A glutamate stands on one helix of the target, a helix-turn-helix transcriptional regulator from Paracoccus pantotrophus, offering a negative charge right beside a greasy leucine. Our binder is a nanobody, numbered sequentially along its chain.

Target: MKLRAIRESKGLSQAQLGELIGKDQATVQRAETMHKSAKLETYIACADALGVELSDIFTESRSDEEALLVIAYRSASSAARSRVLANLSEAEALPTEDDSRAKKADKGLGG

Starting nanobody: QVQLVESGGGLVQAGGSLRLSCAASGNISSKSVAGWYRQTPGSQRELVATIIIRRDSDAGNTNYVDSVKGRFTISGDNAKNTVYLQMSSLKPEDTAVYYCNLKAFYSRGFGSDEYWGQGTQVTVSS

This is the structural model for those sequences.
């Protein structure tokens, strides 16, 4: 999670970033700590305000799973994208689970 | 394409005051973050202060590095596209080249534009 580092590199307080996205400081704090109530729309708004890609917020430790999620989202229909965003906006943060499956997923997703 | 023109630097005695100005030319739309950074030889530029610039209203929230809180004030004048840094109670350790910075957010923010001035020297003598 790089949201705090990116925000600080731009010289912004949490309150300032909140102002740019129409939210308060507490909303930005929850996003930076990946609080279970933090919504995907908040991360998207932060990326837009900071002038970075959404993937830049989650890099350095981004899993292959997260990269595939971005690819799948970009390939989805407009209706499917809206449904995903609605579901993630309401979802609680998932507990960390150790998934020991082998890394053999095909990286070249067919269009 | 934005140009930033800084002014107001110079030599001042410790305890004195200076006001830096940063005039922006060109079209700046929607929301922007303006700020001042400073640099001494052999060091990286460091944040001094930032301010949210909004097209329709008074300037938004400010942010300051701890070492200047209570001594420096950042402000903006949307009518003149100008950002100010009022520096008071200056100390010799405030001696640096001060740079104006503007981060403009036009559409989705992807590849948002960032502009720097050429810098103005502030020298605080004891």
């Amino acid at each position: 999670m790089k949201l705090r580092a990116i925000r600080e590199s731009k010289g912004l307080s949490q309150a300032q970033l909140g102002e740019l996205i129409g939210k308060d400081q507490a909303t930005v704090q929850r996003a930076e700590t990946m609080h279970k109530s933090a919504k995907l729309e908040t991360y998207i708004a932060c990326a837009d305000a900071l002038g970075v890609e959404l993937s830049d917020i989650f890099t350095e430790s981004r899993s292959d799973e997260e990269a595939l999620l971005v690819i799948a989202y970009r390939s989805a229909s407009s209706a499917a994208r809206s449904r995903v965003l609605a579901n993630l906006s309401e979802a609680e943060a998932l507990p960390t689970e150790d998934d020991s499956r082998a890394k053999k997923a095909d990286k070249g997703l067919g269009g | 394409q934005v140009q930033l023109v800084e002014s107001g630097g110079g030599l001042v005695q410790a305890g004195g005051s200076l006001r830096l100005s940063c005039a922006a030319s060109g079209n700046i739309s929607s929301k922007s973050v303006a700020g001042w950074y400073r640099q001494t030889p052999g060091s990286q530029r460091e944040l001094v202060a930032t301010i949210i610039i909004r097209r329709d209203s008074d300037a938004g929230n400010t942010n300051y590095v701890d070492s200047v809180k209570g001594r420096f004030t950042i402000s903006g004048d949307n009518a003149k596209n100008t950002v100010y840094l009022q520096m008071s109670s200056l100390k010799p350790e405030d001696t640096a080249v001060y740079y104006c910075n503007l981060k403009a957010f036009y559409s989705r923010g992807f590849g948002s534009d960032e502009y720097w001035g050429q810098g103005t020297q502030v020298t605080v003598s004891s």

That glutamate is the target's Glu19. It shares a helix with Ala15, Gln16 and Leu20, while Lys10, the Gly11 to Ser13 loop and the Asp48 to Gly51 stretch extend the site. Every structure and binding change here is computed, with nothing measured at the bench. Each round mutates the template, our best binder so far.

## Round 1: position 50

Could p.Thr50Val give the binder a tighter hold on the target?

Prediction: no, a far looser hold. In the template, Thr50 of CDR2 hydrogen-bonds to the target's Gly11 backbone and to Gln16. With valine, the model cannot place the binder reliably. Valine has nearly the same shape but no hydroxyl, so that polar group probably anchors the interface. We keep Thr50.

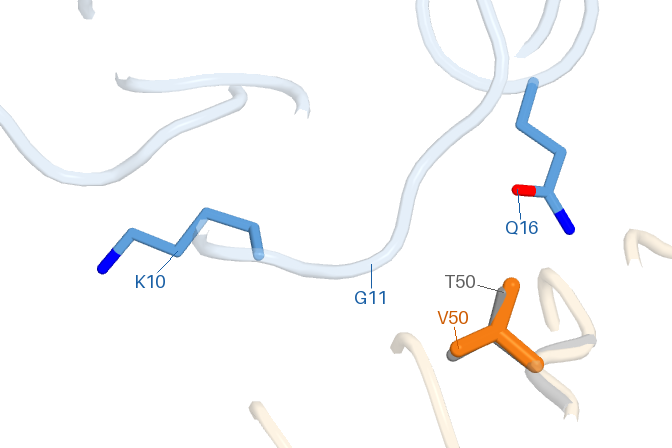
p.Thr50Val laid onto the template's pose near Lys10, Gly11 and Gln16, with the old side chain gray, the new one orange and target residues blue. Dashes in these pictures mark polar contacts in a single prediction; the text counts only contacts that most of the models share.

## Round 2: positions 52, 103, 105 and 112

Is p.Ile52Val + p.Lys103Arg + p.Phe105Ile + p.Ser112Pro tolerated without loss of affinity?

Prediction: yes, and affinity even improves. Val52 in CDR2 keeps isoleucine's contacts with the target's Gln16, Glu19 and Leu20. In CDR3, Arg103 still lies against target Lys10 and adds a hydrogen bond to its backbone. Residue 105 moves from target Ala49 and Leu50 to Leu20, while Pro112 settles against Leu50 and Gly51, where serine made no lasting contact. We cannot apportion the credit, and all four enter the template.

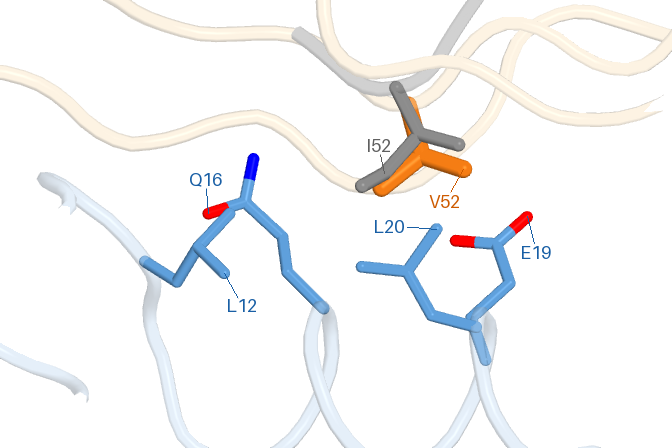
p.Ile52Val beside target Leu12, Gln16, Glu19 and Leu20.

## Round 3: positions 33 and 54

Does p.Val33Asp + p.Arg54Lys reduce how well the binder holds on?

Prediction: yes, severely, and no reliable pose emerges. Val33 of CDR1 normally rests against the target's Leu12 and Leu20, and Arg54 of CDR2 forms a salt bridge with Glu19. Lysine preserves the charge, whereas aspartate brings one to a greasy patch. Aspartate is the likelier culprit, though it is not tested alone. The template stands.

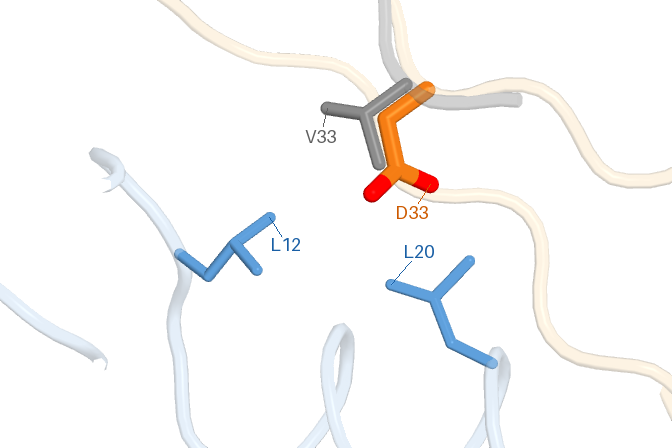
p.Val33Asp laid onto the template's pose near target Leu12 and Leu20.

## Round 4: positions 52 and 54

With p.Val52Asn + p.Arg54Asn, does the binder become less sticky?

Prediction: yes, much less sticky, again without a dependable pose. Asparagine puts a polar amide where Val52 meets target Leu20, and cannot reproduce Arg54's salt bridge to Glu19. Either change could contribute, and neither is kept.

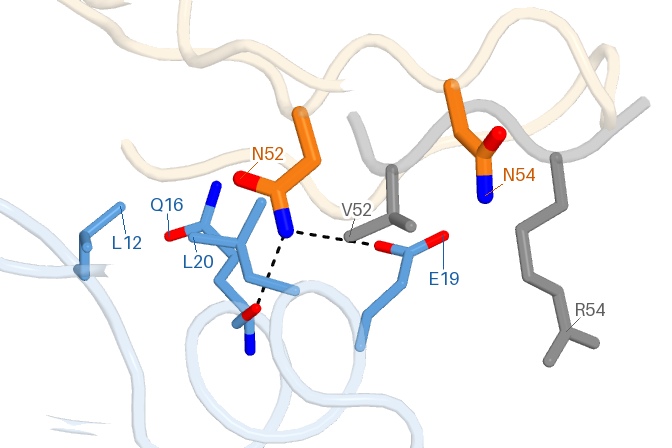
p.Val52Asn + p.Arg54Asn near target Leu12, Gln16, Glu19 and Leu20.

## Round 5: position 107

Could p.Ser107Asp tighten the hold?

Prediction: yes, a tighter hold. Ser107 of CDR3 only grazes the target's Asp48, and aspartate makes no persistent contact, so the contacts do not explain the gain. Asp107 joins the template.

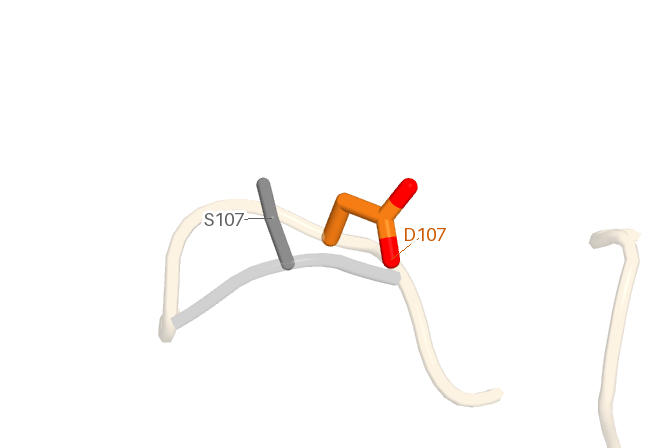
p.Ser107Asp, with no target residue near enough to draw.

## Round 6: position 105

Is p.Ile105Val tolerated without loss of affinity?

Prediction: no, affinity is lost. Valine still reaches target Leu20 and also touches Ala49, but the binder's Pro112 loses target Gly51. Being one carbon smaller, valine may fill this nonpolar space less well. Ile105 stays.

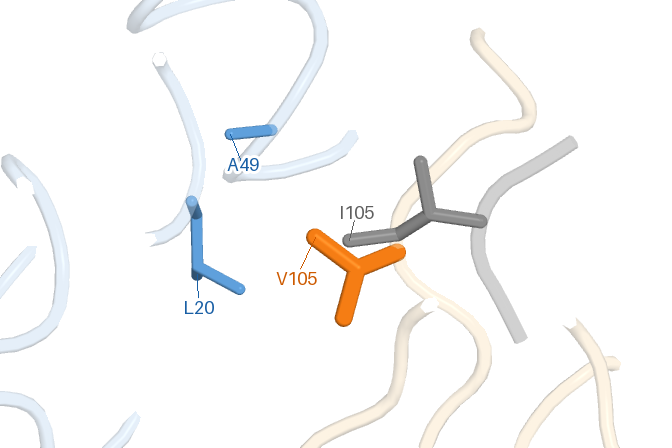
p.Ile105Val beside target Leu20 and Ala49.

## Round 7: positions 31 and 54

Does p.Lys31Arg + p.Arg54Leu weaken the binder's grip?

Prediction: no, the grip is about the same. In CDR1, Arg31 retains lysine's hydrogen bond to the target's Leu20 backbone but no longer nestles against that residue. Leu54 gives up the salt bridge and merely brushes Glu19. New contacts elsewhere, including binder Asn61 against target Glu19, may compensate. The template is unchanged.

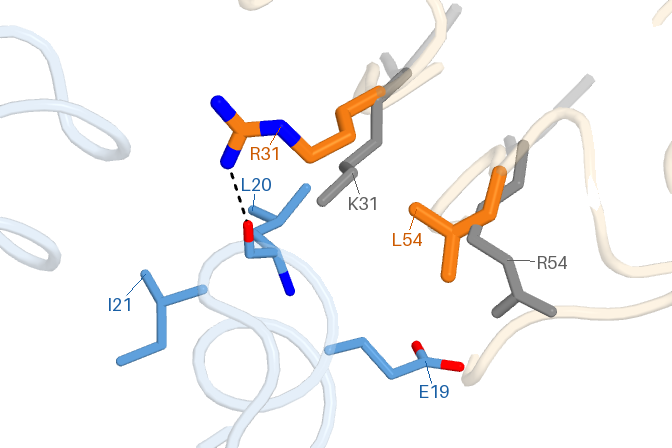
p.Lys31Arg + p.Arg54Leu near target Glu19, Leu20 and Ile21.

## Round 8: positions 30, 52, 108 and 112

Is the binder less sticky with p.Ser30Asp + p.Val52Ile + p.Arg108Asn + p.Pro112Ser?

Prediction: yes, less sticky. Binder positions 30 and 108 have no lasting contact before or after, and Ile52 meets the same partners as valine. Ser112 lets go of target Gly51, while the binder's Arg103 loses its backbone hydrogen bond and sits near the like charge of target Lys10. Perhaps proline's rigid ring was steadying CDR3. None of these mutations is kept.

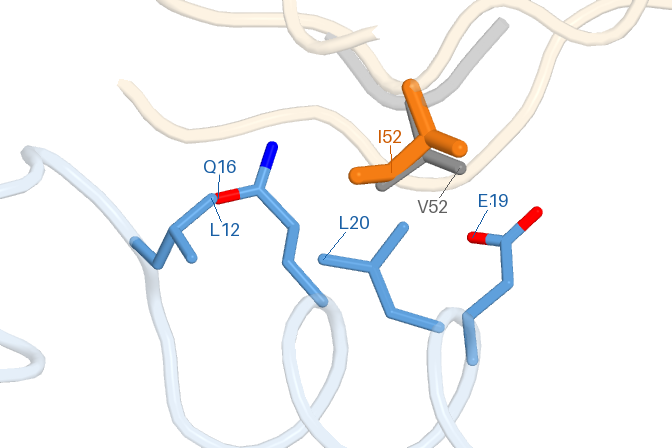
p.Val52Ile beside target Leu12, Gln16, Glu19 and Leu20.

## Round 9: position 31

Could p.Lys31Arg alone give a tighter hold?

Prediction: no, a much looser one. Arginine again keeps the hydrogen bond to target Leu20's backbone while losing the snug contact. Yet the same trade does no harm alongside Leu54 in round 7, so the contacts do not account for so large a drop. We keep Lys31.

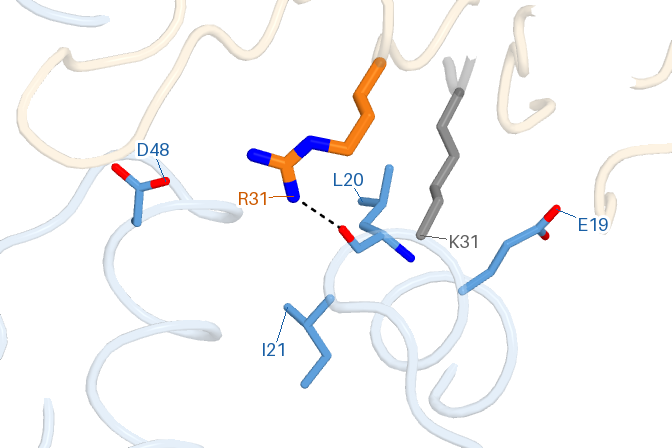
p.Lys31Arg near target Glu19, Leu20, Ile21 and Asp48.

## Round 10: position 56

Is p.Asp56Gly tolerated without loss of affinity?

Prediction: no, affinity falls. Neither residue at this CDR2 position engages the target, although the binder's Lys31 loses its packing against target Leu20. Glycine may loosen the loop and disturb its neighbours indirectly. Asp56 stays.

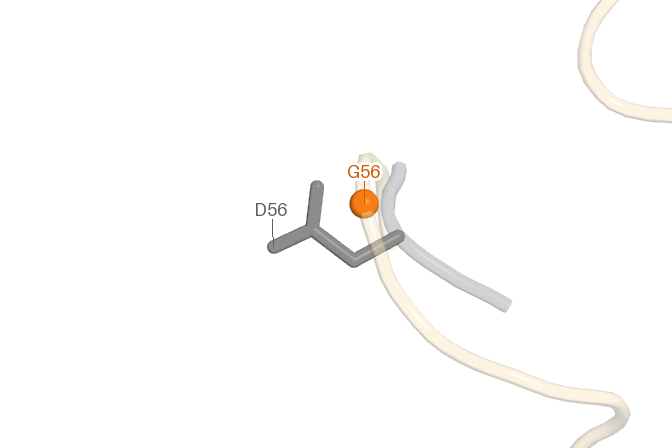
p.Asp56Gly, with no target residue near enough to draw.

## Round 11: position 54

Does p.Arg54Leu alone reduce the hold?

Prediction: no, the hold is essentially unaffected. Leucine lies against target Glu19 without any salt bridge. That charge pair therefore seems dispensable, perhaps because water competes for it, which shifts suspicion in rounds 3 and 4 toward positions 33 and 52. With nothing gained, Arg54 stays.

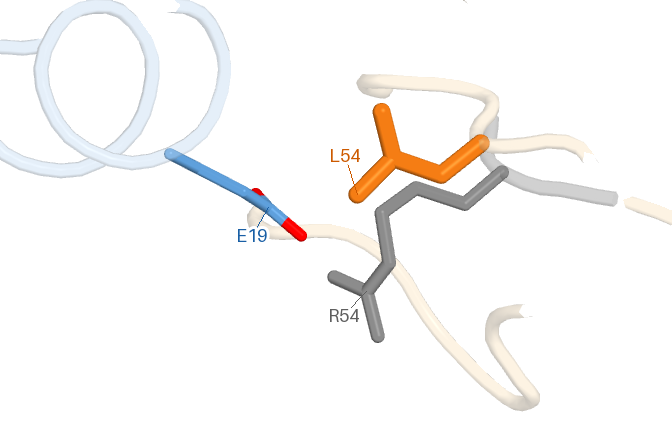
p.Arg54Leu beside target Glu19.

## Round 12: positions 103 and 105

With p.Arg103Gly + p.Ile105Leu, does the binder become less sticky?

Prediction: yes, far less sticky. Glycine gives up both the packing and the hydrogen bond with target Lys10. Leu105 keeps target Leu20 and adds Ala49, but the binder's Leu47 and Pro112 lose target Gly11 and Gly51 respectively. Removing the long arginine plausibly does much of the damage, though leucine may share the blame. Both mutations are dropped.

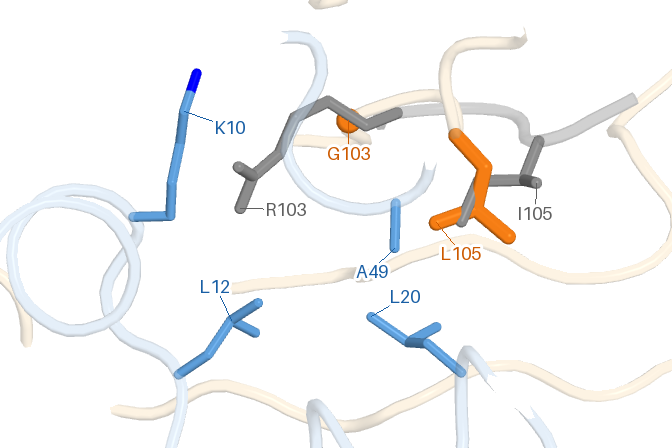
p.Arg103Gly + p.Ile105Leu near target Lys10, Leu12, Leu20 and Ala49.

## Round 13: positions 54, 58, 105 and 112

Could p.Arg54Leu + p.Asp58Pro + p.Ile105Leu + p.Pro112Ser strengthen the hold?

Prediction: no, the hold loosens. Leu54 touches target Glu19 without the salt bridge, position 58 stays out of contact, and Leu105 meets Leu20 and Ala49. Ser112 only skims Asp48 and Gly51, and the binder's Arg103 again loses its hydrogen bond to target Lys10. Since Leu54 alone is neutral, suspicion falls on the other three. The template stands.

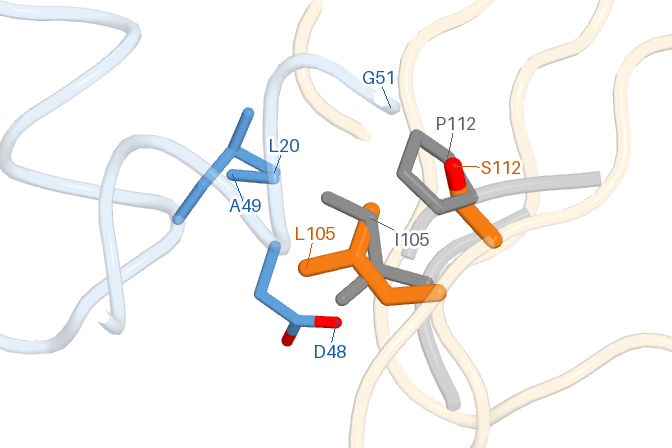
p.Ile105Leu + p.Pro112Ser near target Leu20, Asp48, Ala49 and Gly51, with the old binder laid onto the new pose.

## Round 14: positions 105 and 112

Is p.Ile105Glu + p.Pro112Ile tolerated without loss of affinity?

Prediction: no, affinity drops sharply. Ile112 preserves the contact with target Gly51, but Glu105 loses hold of Leu20. A carboxylate is a poor partner for leucine, and losing proline's stiffness may add to the cost. Neither is kept.

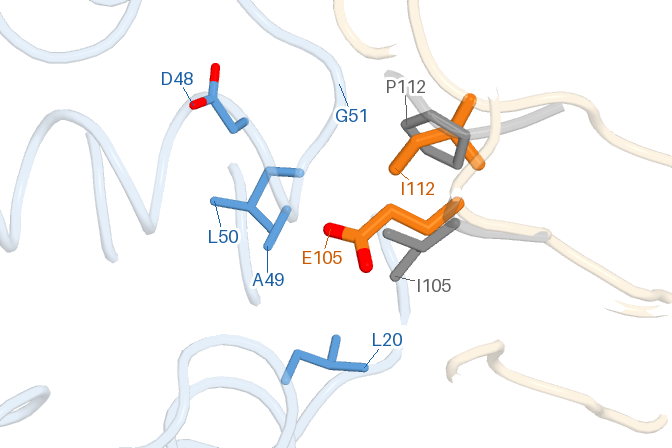
p.Ile105Glu + p.Pro112Ile near target Leu20, Asp48, Ala49, Leu50 and Gly51.

## Round 15: positions 28 and 106

Does p.Ile28Thr + p.Tyr106Arg reduce the hold?

Prediction: no, the hold becomes firmer. Neither position, in CDR1 and CDR3 respectively, binds the target directly before or after. However, the binder's Lys31 gains a hydrogen bond to the target's Glu19 backbone, Phe110's backbone bonds to Asp48, and Pro112 regains Leu50. The loops may be seated better, though we cannot say which mutation is responsible. Both enter the template.

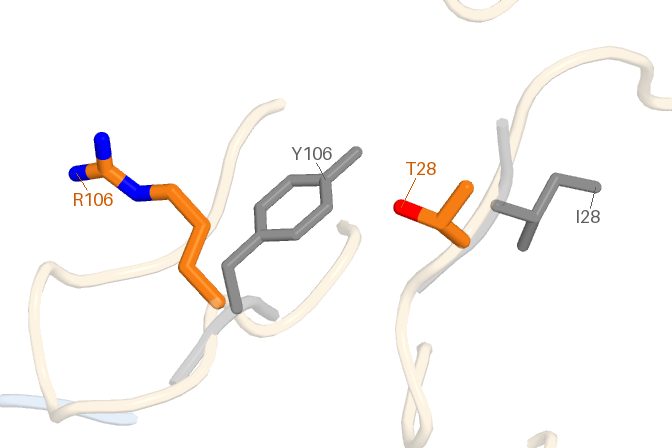
p.Ile28Thr + p.Tyr106Arg, with no target residue near enough to draw.

## Round 16: positions 52 and 112

Is the binder less sticky with p.Val52Pro + p.Pro112Ser?

Prediction: yes, much less, and the model finds no trustworthy pose. The mutations replace Val52, which faces the target's Gln16, Glu19 and Leu20, and Pro112, which faces Leu50 and Gly51. Proline lacks a backbone NH and may distort the strand at position 52. Both are discarded.

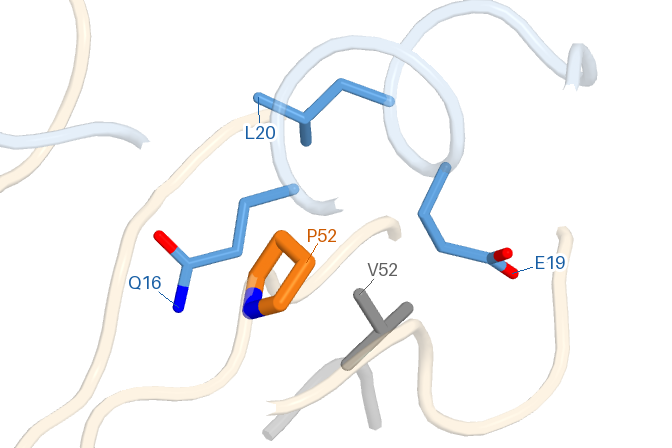
p.Val52Pro near target Gln16, Glu19 and Leu20.

## Round 17: position 110

Could p.Phe110Thr give a tighter hold?

Prediction: no, the hold stays similar. This CDR3 position loses its backbone hydrogen bond to target Asp48, suggesting that neither that bond nor the aromatic ring is essential. Phe110 stays.

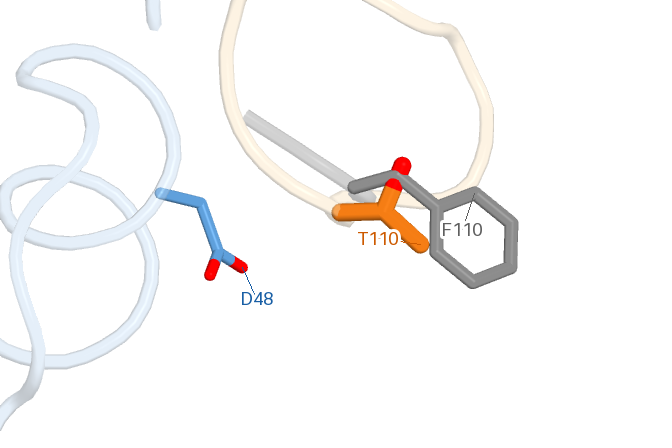
p.Phe110Thr beside target Asp48.

## Round 18: positions 52 and 112

Is p.Val52Ile + p.Pro112Ser tolerated without loss of affinity?

Prediction: no, the loss is large. Ile52 retains valine's partners, but Ser112 leaves target Leu50 and scarcely reaches Gly51. The binder's Arg103, Ile105 and Phe110 also lose, respectively, the hydrogen bond to Lys10, the contact with Leu20 and the hydrogen bond to Asp48. Arg103 slips likewise in rounds 8 and 13, which also carry Ser112, so proline may organize CDR3, although it is never changed alone. Neither mutation is kept.

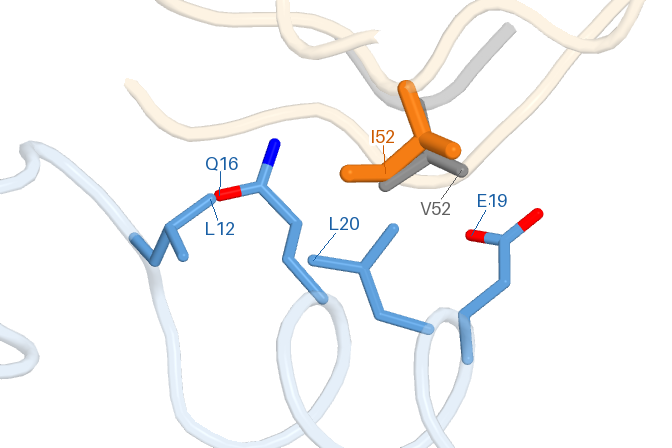
p.Val52Ile beside target Leu12, Gln16, Glu19 and Leu20.

## What the target wants

The best design is the template from round 15, carrying p.Ile28Thr + p.Ile52Val + p.Lys103Arg + p.Phe105Ile + p.Tyr106Arg + p.Ser107Asp + p.Ser112Pro. It is predicted to bind far better than the starting nanobody, with moderate confidence in the modelled interface.

Final nanobody: QVQLVESGGGLVQAGGSLRLSCAASGNTSSKSVAGWYRQTPGSQRELVATIVIRRDSDAGNTNYVDSVKGRFTISGDNAKNTVYLQMSSLKPEDTAVYYCNLRAIRDRGFGPDEYWGQGTQVTVSS

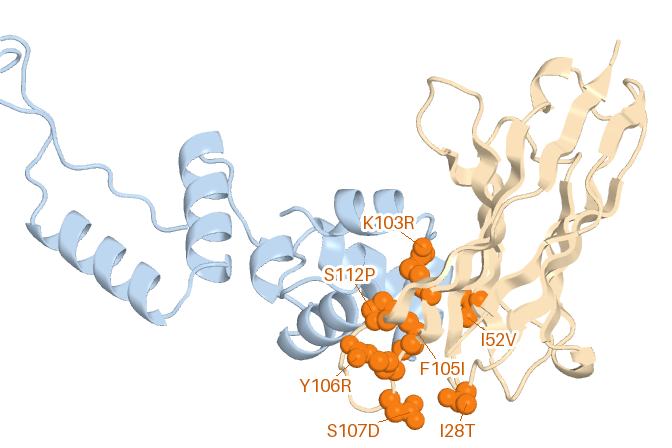
The final complex, with the target pale blue, the binder pale orange and side chains that differ from the start as orange spheres.

The predictions favor nonpolar, branched side chains around the target's Leu20, supplied by the binder's Val33, Val52 and Ile105. Beside these they favor hydrogen bonding: Thr50's hydroxyl near target Gly11 and Gln16, Lys31 at the backbone of Glu19 and Leu20, and the long Arg103 at the backbone of Lys10. The framework's Asn61 and Asn63 add polar contacts but go untested. Pro112 appears to suit target Leu50 and Gly51, and the indirect gains argue for keeping Asp107 and the Thr28 and Arg106 pair.

The predictions disfavor removing Thr50's hydroxyl, shortening Ile105, and introducing Arg31 alone or Gly56. Combined mutations also caution against charged or polar groups facing the target's leucines, and against Pro52, Gly103 and Ser112. Positions 54 and 110 look more forgiving: even the conspicuous salt bridge to target Glu19 can go with little change in predicted affinity.